# Fitting an antibody to the surface of HmoA

How does an antibody grip a surface where greasy side chains, exposed backbone and charges lie side by side? It must cover the nonpolar parts while giving buried polar groups partners to replace water. Our target is the heme-degrading monooxygenase HmoA from Paenibacillaceae, and our binder is an antibody Fv.

Target: MISEVASLYIIDGLASEFESQFRRASPLLSGSRGYISHELHKCIEERNKYLLMIKWRSVSDHLISFKQSTAYEEWRLMLAPFFDSAVEAEHYISIRLPSTNSDTSKVSEGPI

Starting design: VH: QVQLVQSGGGVVQPGRSLKLSCLASGYTLTYGWMNWVKQRPGRGLEWIGRINLYVGAAHYNQDFKDRFTISRDKSKNTLYLQMNSLRPEDTAVYYCARDIQFLGWDWGQGTLVTVSS VL: DIQMTQSPSTLSASVGDRVTITCKASENINTFLSWYQQKPGKAPKLLIYGASSLHTGVPSRFSGSGSGTDFTLTISSLQPDDFATYYCGQFKKRSITFGQGTKVEVK

Here is the predicted structure of the unmutated complex.
């Protein structure tokens, strides 16, 4: 499982329109092979800055399958007009961390 | 397949105005950034400014902001550079360029402007 | 504005030579740098985007490297068609800037 993380810088005055367009574009992302989930976060400290986080099953599902798809072309056409600067994405492997307490009442696993 | 065809150059007297055109073919000027660049004879590339094709917002090099205006006409698939109060040092080749989604630029063929008495 | 400094300004070389051109940014531009080739009377032509990605149709003897502030364009074996002026350009910020250019000429 791979996390893709990108900072998005939006043209001043277009943040609300970008958010609306992003909602319309989300099915192109969520309908893609290997997609798991995504989140869009608005930065509190910096106006017009967003963090996009996407989880994929593998790097090949992102770099090969999605980036070569017509869905990706449409996704870029819908969203790139709002960007004030170039977008650079980074890819992360999740490091499992022990829970300090149970987030579920159904804890059944032993020590990890 | 994408071409930027420039026109509108020529010889003009100091103090006059000139409007340069950049026609896109094989590509509709709906989204992204378009740029203008100045290159004086024997000199390097100087960025004039850019315009966002979707919203029409423009950014300028401060050296040009007072005299030069970038616009577009979506119905004509054309980018414009309006140059006012022309000076002899504005003698240059002017390029329009399409930003390939922040992956580099495709350039038009250039238009020569000569400002001379 | 981000200043882009190229070196050398002029380079004399022979066909077959390995040619290296450097470009330095005044602040971190990550990989948002492109290399262009320009021949006299012609528009600039994109060679490399994203610091290291070869544009379609560009010969494999061209390569780009670097990130942050220091970038390099390399021609592994200079060909007659490669005598030209080369520019780097940054596009990280709203204000776009170019290096002053490097002329590669016949030795």
């Amino acid at each position: 499982m791979i996390s893709e993380v990108a900072s998005l810088y939006i043209i001043d005055g277009l943040a609300s329109e970008f958010e609306s367009q992003f909602r319309r574009a989300s099915p192109l992302l969520s309908g893609s092979r290997g997609y798991i989930s995504h989140e869009l976060h608005k930065c509190i400290e910096e106006r017009n800055k967003y963090l996009l986080m996407i989880k994929w099953r593998s790097v090949s599902d992102h770099l090969i399958s999605f980036k070569q798809s017509t869905a990706y072309e449409e996704w870029r056409l819908m969203l790139a007009p709002f960007f004030d600067s170039a977008v650079e994405a980074e890819h992360y492997i999740s490091i499992r961390l022990p829970s300090t307490n149970s987030d579920t009442s159904k804890v059944s696993e032993g020590p990890i | 397949q994408v071409q930027l065809v420039q026109s509108g150059g020529g010889v003009v007297q100091p103090g006059r105005s000139l409007k340069l055109s950049c026609l896109a073919s094989g590509y509709t000027l709906t989204y992204g950034w378009m740029n203008w660049v100045k290159q004086r004879p024997g000199r390097g590339l100087e960025w004039i400014g850019r315009i966002n094709l979707y919203v029409g917002a423009a950014h300028y090099n401060q050296d040009f902001k007072d005299r030069f205006t970038i616009s577009r006409d979506k119905s004509k698939n054309t980018l414009y550079l309006q140059m006012n109060s022309l000076r002899p040092e504005d003698t240059a080749v002017y390029y329009c360029a399409r930003d390939i989604q922040f992956l580099g630029w495709d350039w038009g063929q250039g238009t020569l402007v000569t400002v001379s008495s | 504005d981000i200043q882009m400094t190229q070196s050398p300004s002029t380079l004399s070389a022979s066909v077959g030579d390995r040619v290296t051109i450097t470009c330095k940014a005044s602040e971190n531009i990550n990989t948002f740098l492109s290399w262009y080739q320009q021949k006299p009377g012609k528009a600039p032509k994109l060679l490399i985007y994203g610091a290291s990605s070869l544009h379609t149709g560009v010969p494999s003897r061209f390569s780009g490297s670097g990130s942050g502030t220091d970038f390099t364009l390399t021609i592994s074996s200079l060909q007659p068609d490669d005598f030209a002026t080369y520019y780097c350009g940054q596009f990280k910020k709203r204000s776009i800037t170019f290096g002053q250019g490097t002329k590669v000429e016949v030795k």

All structures and effects on binding here are a prediction model's best guesses, not measurements. H: and L: mark the antibody's heavy and light chains, each numbered sequentially, and target residues have no prefix. Each variant is built on, and compared with, the working design, our best so far.

## H:L103E

Q: H:L103, in CDR-H3, has no steady target contact. Does a glutamate variant retain less predicted affinity?

A: Yes, it retains less. The model cannot place it reliably, so no contacts explain why.

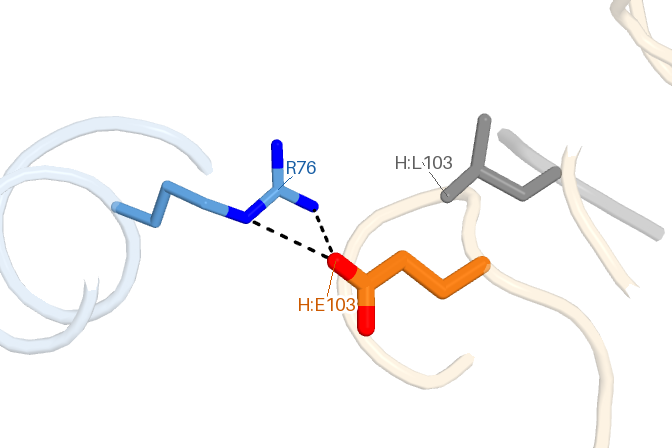
H:L103E near R76, with the old side chain gray, the new one orange and the target blue. These views use one predicted model apiece and draw its polar contacts as dashes; a bond that most other predictions lack is treated as absent in the text.

## H:R50L and H:Y54F

Q: In CDR-H2, H:R50 binds the charge and backbone of D84, while H:Y54 hydrogen-bonds to E17 and lies against P81 and F82. Do leucine and phenylalanine, respectively, leave binding better or worse?

A: Worse, the model predicts, and the pose is uncertain. Both mutations remove polar groups that pair with acids, so either could be responsible.

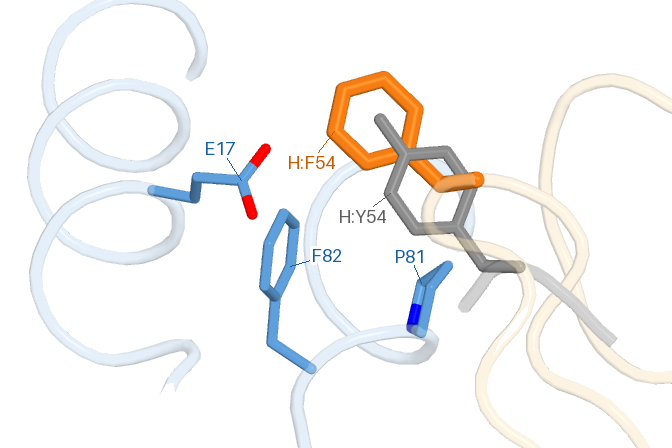
H:Y54F with E17, P81 and F82.

## H:V55A

Q: H:V55, in CDR-H2, rests against L14. Does alanine compromise recognition?

A: No, predicted recognition improves, and we keep the mutation. Alanine still reaches L14, perhaps with less crowding.

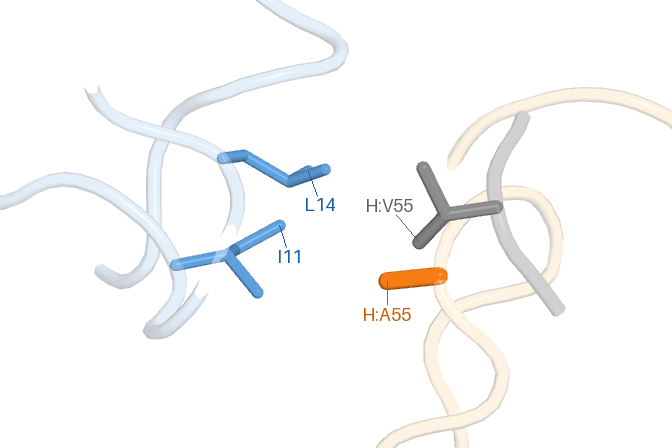
H:V55A beside I11 and L14.

## H:L29F and H:A58T

Q: Neither H:L29 in CDR-H1 nor H:A58 in CDR-H2 steadily touches the target. True or false: a variant with phenylalanine and threonine, respectively, would outperform the working design.

A: True, by prediction, and both stay. Neither makes contact, and H:Y54 and H:Q101 lose packing against E17 and R76, so the contacts do not explain the gain.

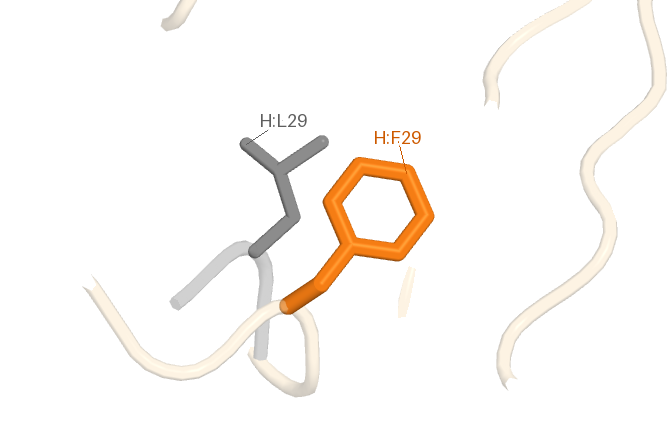
H:L29F, with no target residue close enough to draw.

## H:F102W

Q: H:F102, in CDR-H3, nestles against F83, S85 and A86. Does tryptophan weaken or strengthen the association?

A: Neither, in the model, so phenylalanine stays. Tryptophan keeps those contacts, reaches D84 and hydrogen-bonds to the A80 backbone. A larger ring apparently fits, but more contact need not mean more affinity.

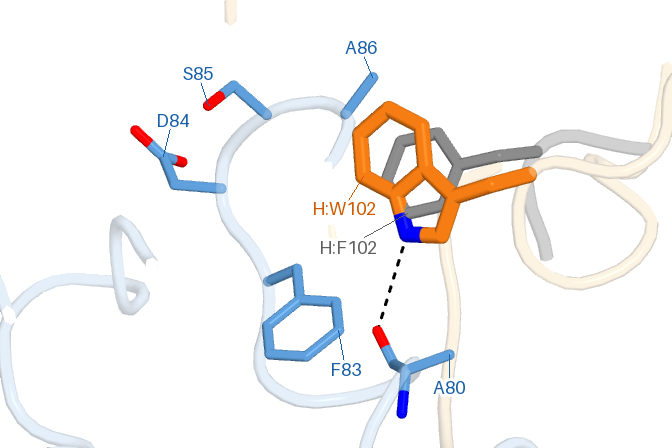
H:F102W among A80, F83, D84, S85 and A86.

## H:L103D

Q: H:L103 now leans on R76. Does an aspartate variant retain less affinity?

A: No, predicted affinity is about the same, and leucine stays. Aspartate forms a salt bridge with R76, but H:W33 loses its hydrogen bond to the F83 backbone, possibly offsetting any gain.

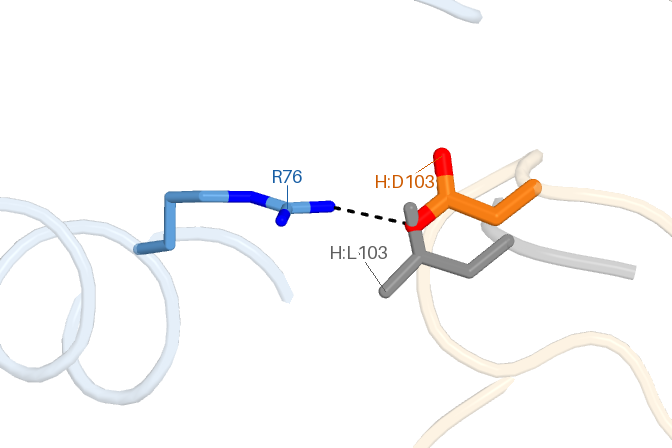
H:L103D beside R76.

## H:F102K

Q: Does replacing the H:F102 ring, seated against F83, S85 and A86, with lysine leave binding better or worse?

A: Far worse in the prediction, with no dependable pose. A flexible, charged chain is probably a poor substitute for a broad nonpolar face.

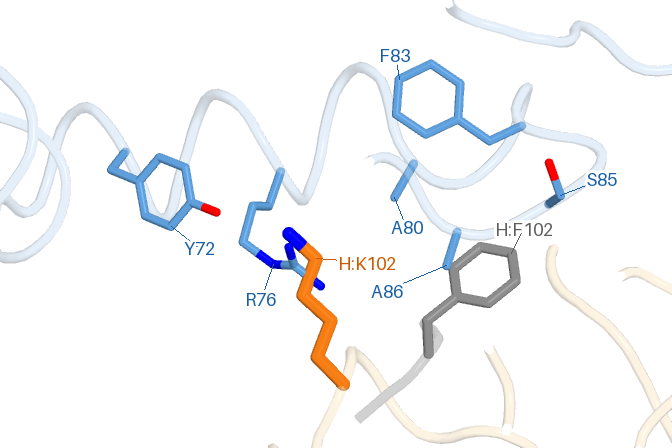
H:F102K laid onto the earlier design's pose, with Y72, R76, A80, F83, S85 and A86.

## H:N52T

Q: H:N52, in CDR-H2, touches I11. Does threonine compromise recognition?

A: Yes, predicted recognition suffers. Threonine still touches I11, so the cause is unclear. In the starting design, asparagine also hydrogen-bonds to the P81 backbone, which a shorter, branched side chain may struggle to reach.

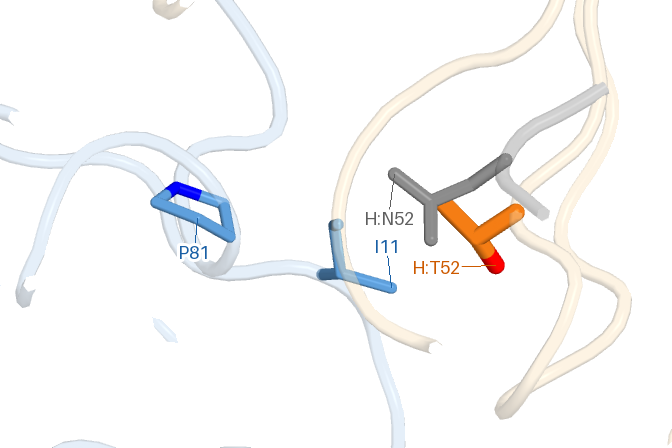
H:N52T near I11 and P81.

## H:Y31R, H:R50T and L:R94I

Q: H:Y31 in CDR-H1 covers P81, H:R50 bonds to the D84 backbone, and L:R94 in CDR-L3 forms a salt bridge with D84. True or false: arginine, threonine and isoleucine, respectively, would outperform them.

A: False, the variant is predicted to underperform badly, and finds no reliable pose. Stripping both arginines from D84 is a plausible cause, though H:Y31R may contribute.

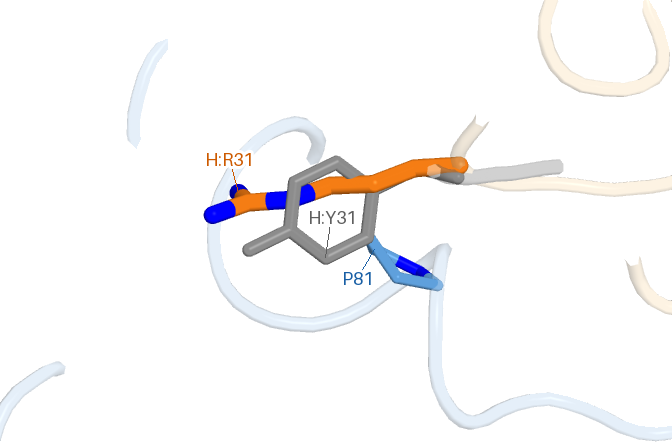
H:Y31R laid onto the earlier design's pose, near P81.

## H:Y31T, H:L103E and L:I96S

Q: H:Y31 touches P81, H:L103 touches R76, and L:I96 in CDR-L3 has no steady partner. Do these mutations weaken or strengthen the association?

A: Neither, by computation, and none is kept. Threonine holds P81 and glutamate pairs with R76, but H:H59 loses its hydrogen bond to D84 and L:K92 its salt bridge to E88. Gains and losses may cancel. Notice that H:L103E, unfavorable earlier, seems tolerable in this context.

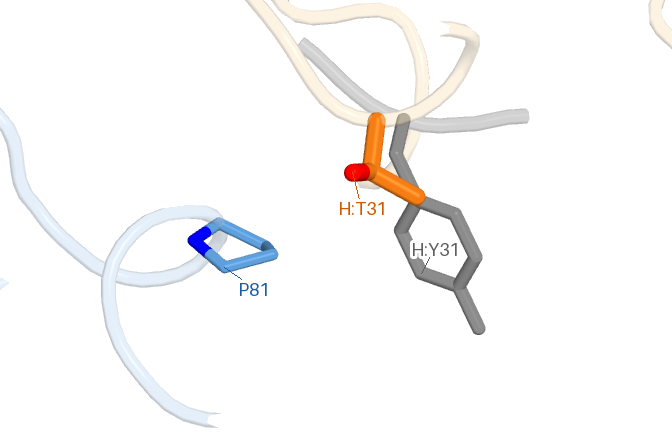
H:Y31T beside P81.

## L:K93G

Q: L:K93, in CDR-L3, makes no lasting contact. Does a glycine variant retain less affinity?

A: No, it is predicted to hold more, and becomes the working design. Glycine only grazes S85, and the salt bridge from L:K92 to E88 disappears. Added backbone freedom may help the loop settle.

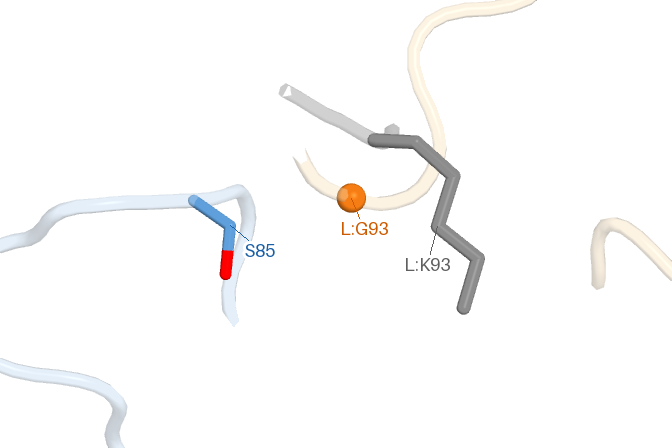
L:K93G near S85.

## H:Y31T

Q: H:Y31 still lies against P81. Does threonine alone leave binding better or worse?

A: Neither; predicted binding looks about equal, so tyrosine stays. Threonine just brushes P81, suggesting that the ring contributes little.

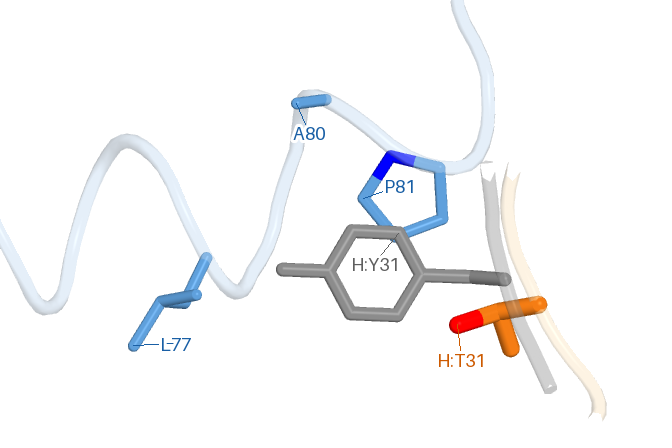
H:Y31T near L77, A80 and P81.

## H:Q101W, H:F102N and H:L103A

Q: In CDR-H3, H:Q101 hydrogen-bonds to R76, H:F102 sits against F83, S85 and A86, and H:L103 skims R76. Do these mutations compromise recognition?

A: Yes, severely, the model predicts. Tryptophan lies against R76 and A80, but asparagine scarcely reaches A86 and alanine has no steady contact. Losing the ring at H:102 is a likely cause, though it is not isolated here.

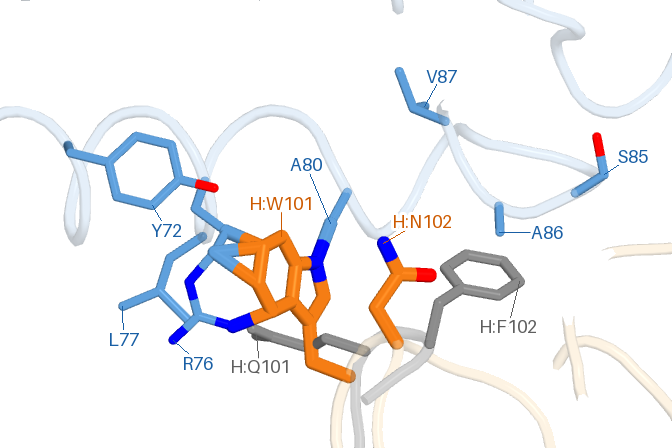
H:Q101W and H:F102N with Y72, R76, L77, A80, S85, A86 and V87.

## H:Y31T, H:L53T and L:S95P

Q: H:Y31 touches P81, while H:L53 in CDR-H2 and L:S95 in CDR-L3 lack steady contacts. True or false: this variant would outperform the working design.

A: True, in the model, and all three carry forward. H:T31 meets L77, H:N52 bonds to the P81 backbone, and H:Y54 settles against P81 and F82. The other two mutations make no steady contact but may reshape their loops. Since H:Y31T alone ties, the gain probably needs at least one of them.

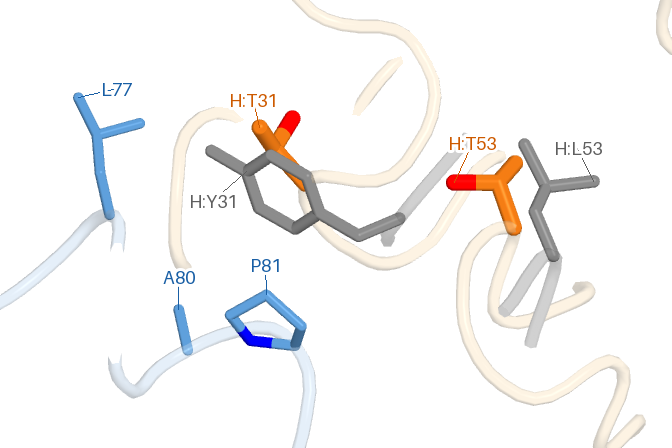
H:Y31T and H:L53T with L77, A80 and P81.

## L:S53N and L:I96S

Q: Neither L:S53 in CDR-L2 nor L:I96 steadily engages the target. Do asparagine and serine, respectively, weaken or strengthen the association?

A: Neither, as modelled, and we keep neither. Both remain out of contact, which probably explains the tie.

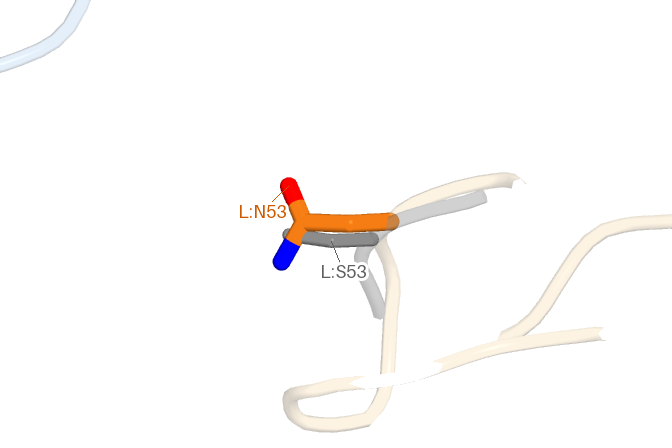
L:S53N, with no target residue close enough to draw.

## H:L103R, L:N30H and L:F32I

Q: H:L103 touches R76. In CDR-L1, L:N30 grazes E88 and L:F32 spans A86, V87 and E88. Does this variant retain less affinity?

A: No, predicted affinity is about level, and the working design stands. Arginine pairs with E73 but sits near the like charge of R76. Histidine rests against E88, while isoleucine keeps A86 and E88 but loses V87. These trades may balance.

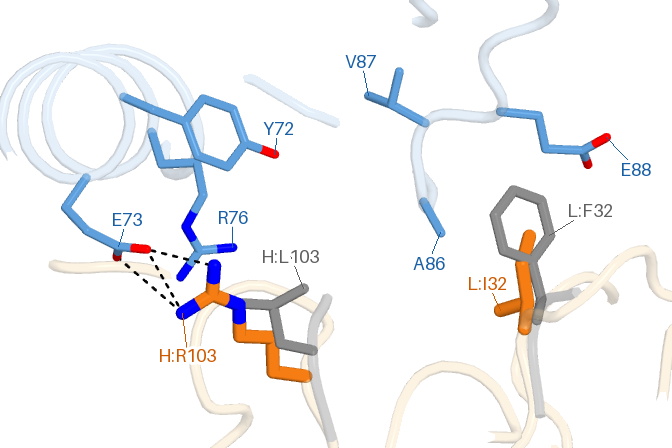
L:F32I and H:L103R with Y72, E73, R76, A86, V87 and E88.

## H:T30N, H:F102L and L:R94K

Q: H:T30 in CDR-H1 brushes P81, H:F102 contacts F83, S85 and A86, and L:R94 pairs with D84. Do these mutations leave binding better or worse?

A: Far worse, by prediction, so they are dropped. Lysine preserves the salt bridge, but asparagine and leucine have no steady contacts, and H:T31 loses L77. Nonpolar character alone may be insufficient at H:102, although the blame could be shared.

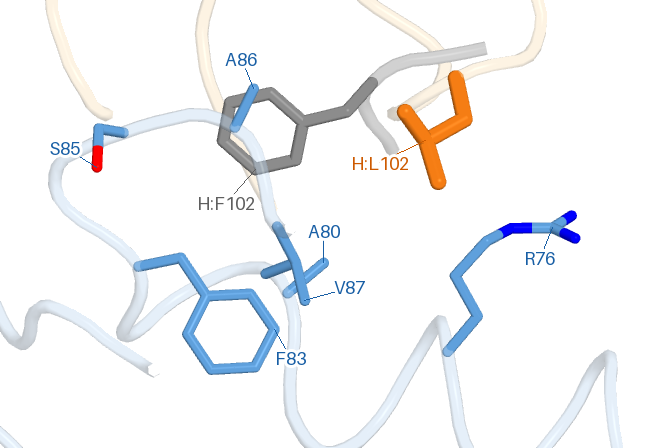
H:F102L with R76, A80, F83, S85, A86 and V87.

## What this target wants

The best design carries H:L29F, H:Y31T, H:L53T, H:V55A, H:A58T, L:K93G and L:S95P. It is predicted to bind far better than the start, with a confidently modelled interface.

Final design: VH: QVQLVQSGGGVVQPGRSLKLSCLASGYTFTTGWMNWVKQRPGRGLEWIGRINTYAGATHYNQDFKDRFTISRDKSKNTLYLQMNSLRPEDTAVYYCARDIQFLGWDWGQGTLVTVSS VL: DIQMTQSPSTLSASVGDRVTITCKASENINTFLSWYQQKPGKAPKLLIYGASSLHTGVPSRFSGSGSGTDFTLTISSLQPDDFATYYCGQFKGRPITFGQGTKVEVK

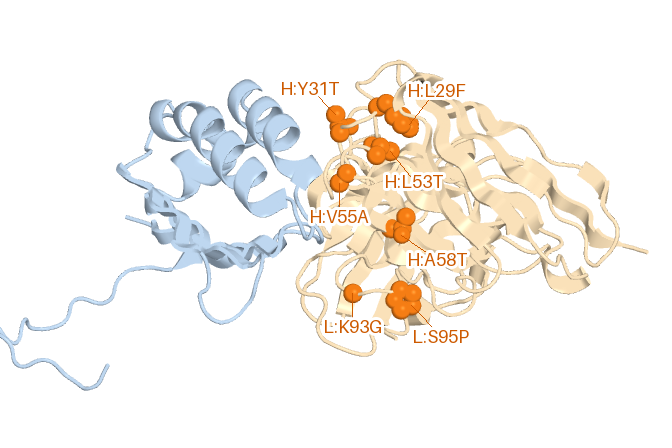
The final complex, with the target pale blue, the binder pale orange and the changed side chains as orange spheres.

The predictions favor an aromatic ring at H:102, phenylalanine or tryptophan, against F83, S85 and A86. They favor hydrogen-bond donors and positive charge around D84, supplied by H:R50, H:H59 and L:R94. Asparagine at H:52 and a small side chain at H:55 suit the patch around I11. In the final model, H:W33 and H:N52 bond to exposed target backbone, H:Y54 joins E17 to the ring-rich patch at P81 and F82, and L:F32, L:F91 and L:K92 cover A86 through E88.

Every variant that removes the ring at H:102 or the arginine at H:50 is predicted to do worse, so avoid those losses, remembering that most come alongside other mutations. New salt bridges from H:103 bring no predicted gain. The predicted improvements instead come from keeping the central contacts and adjusting the loop residues around them.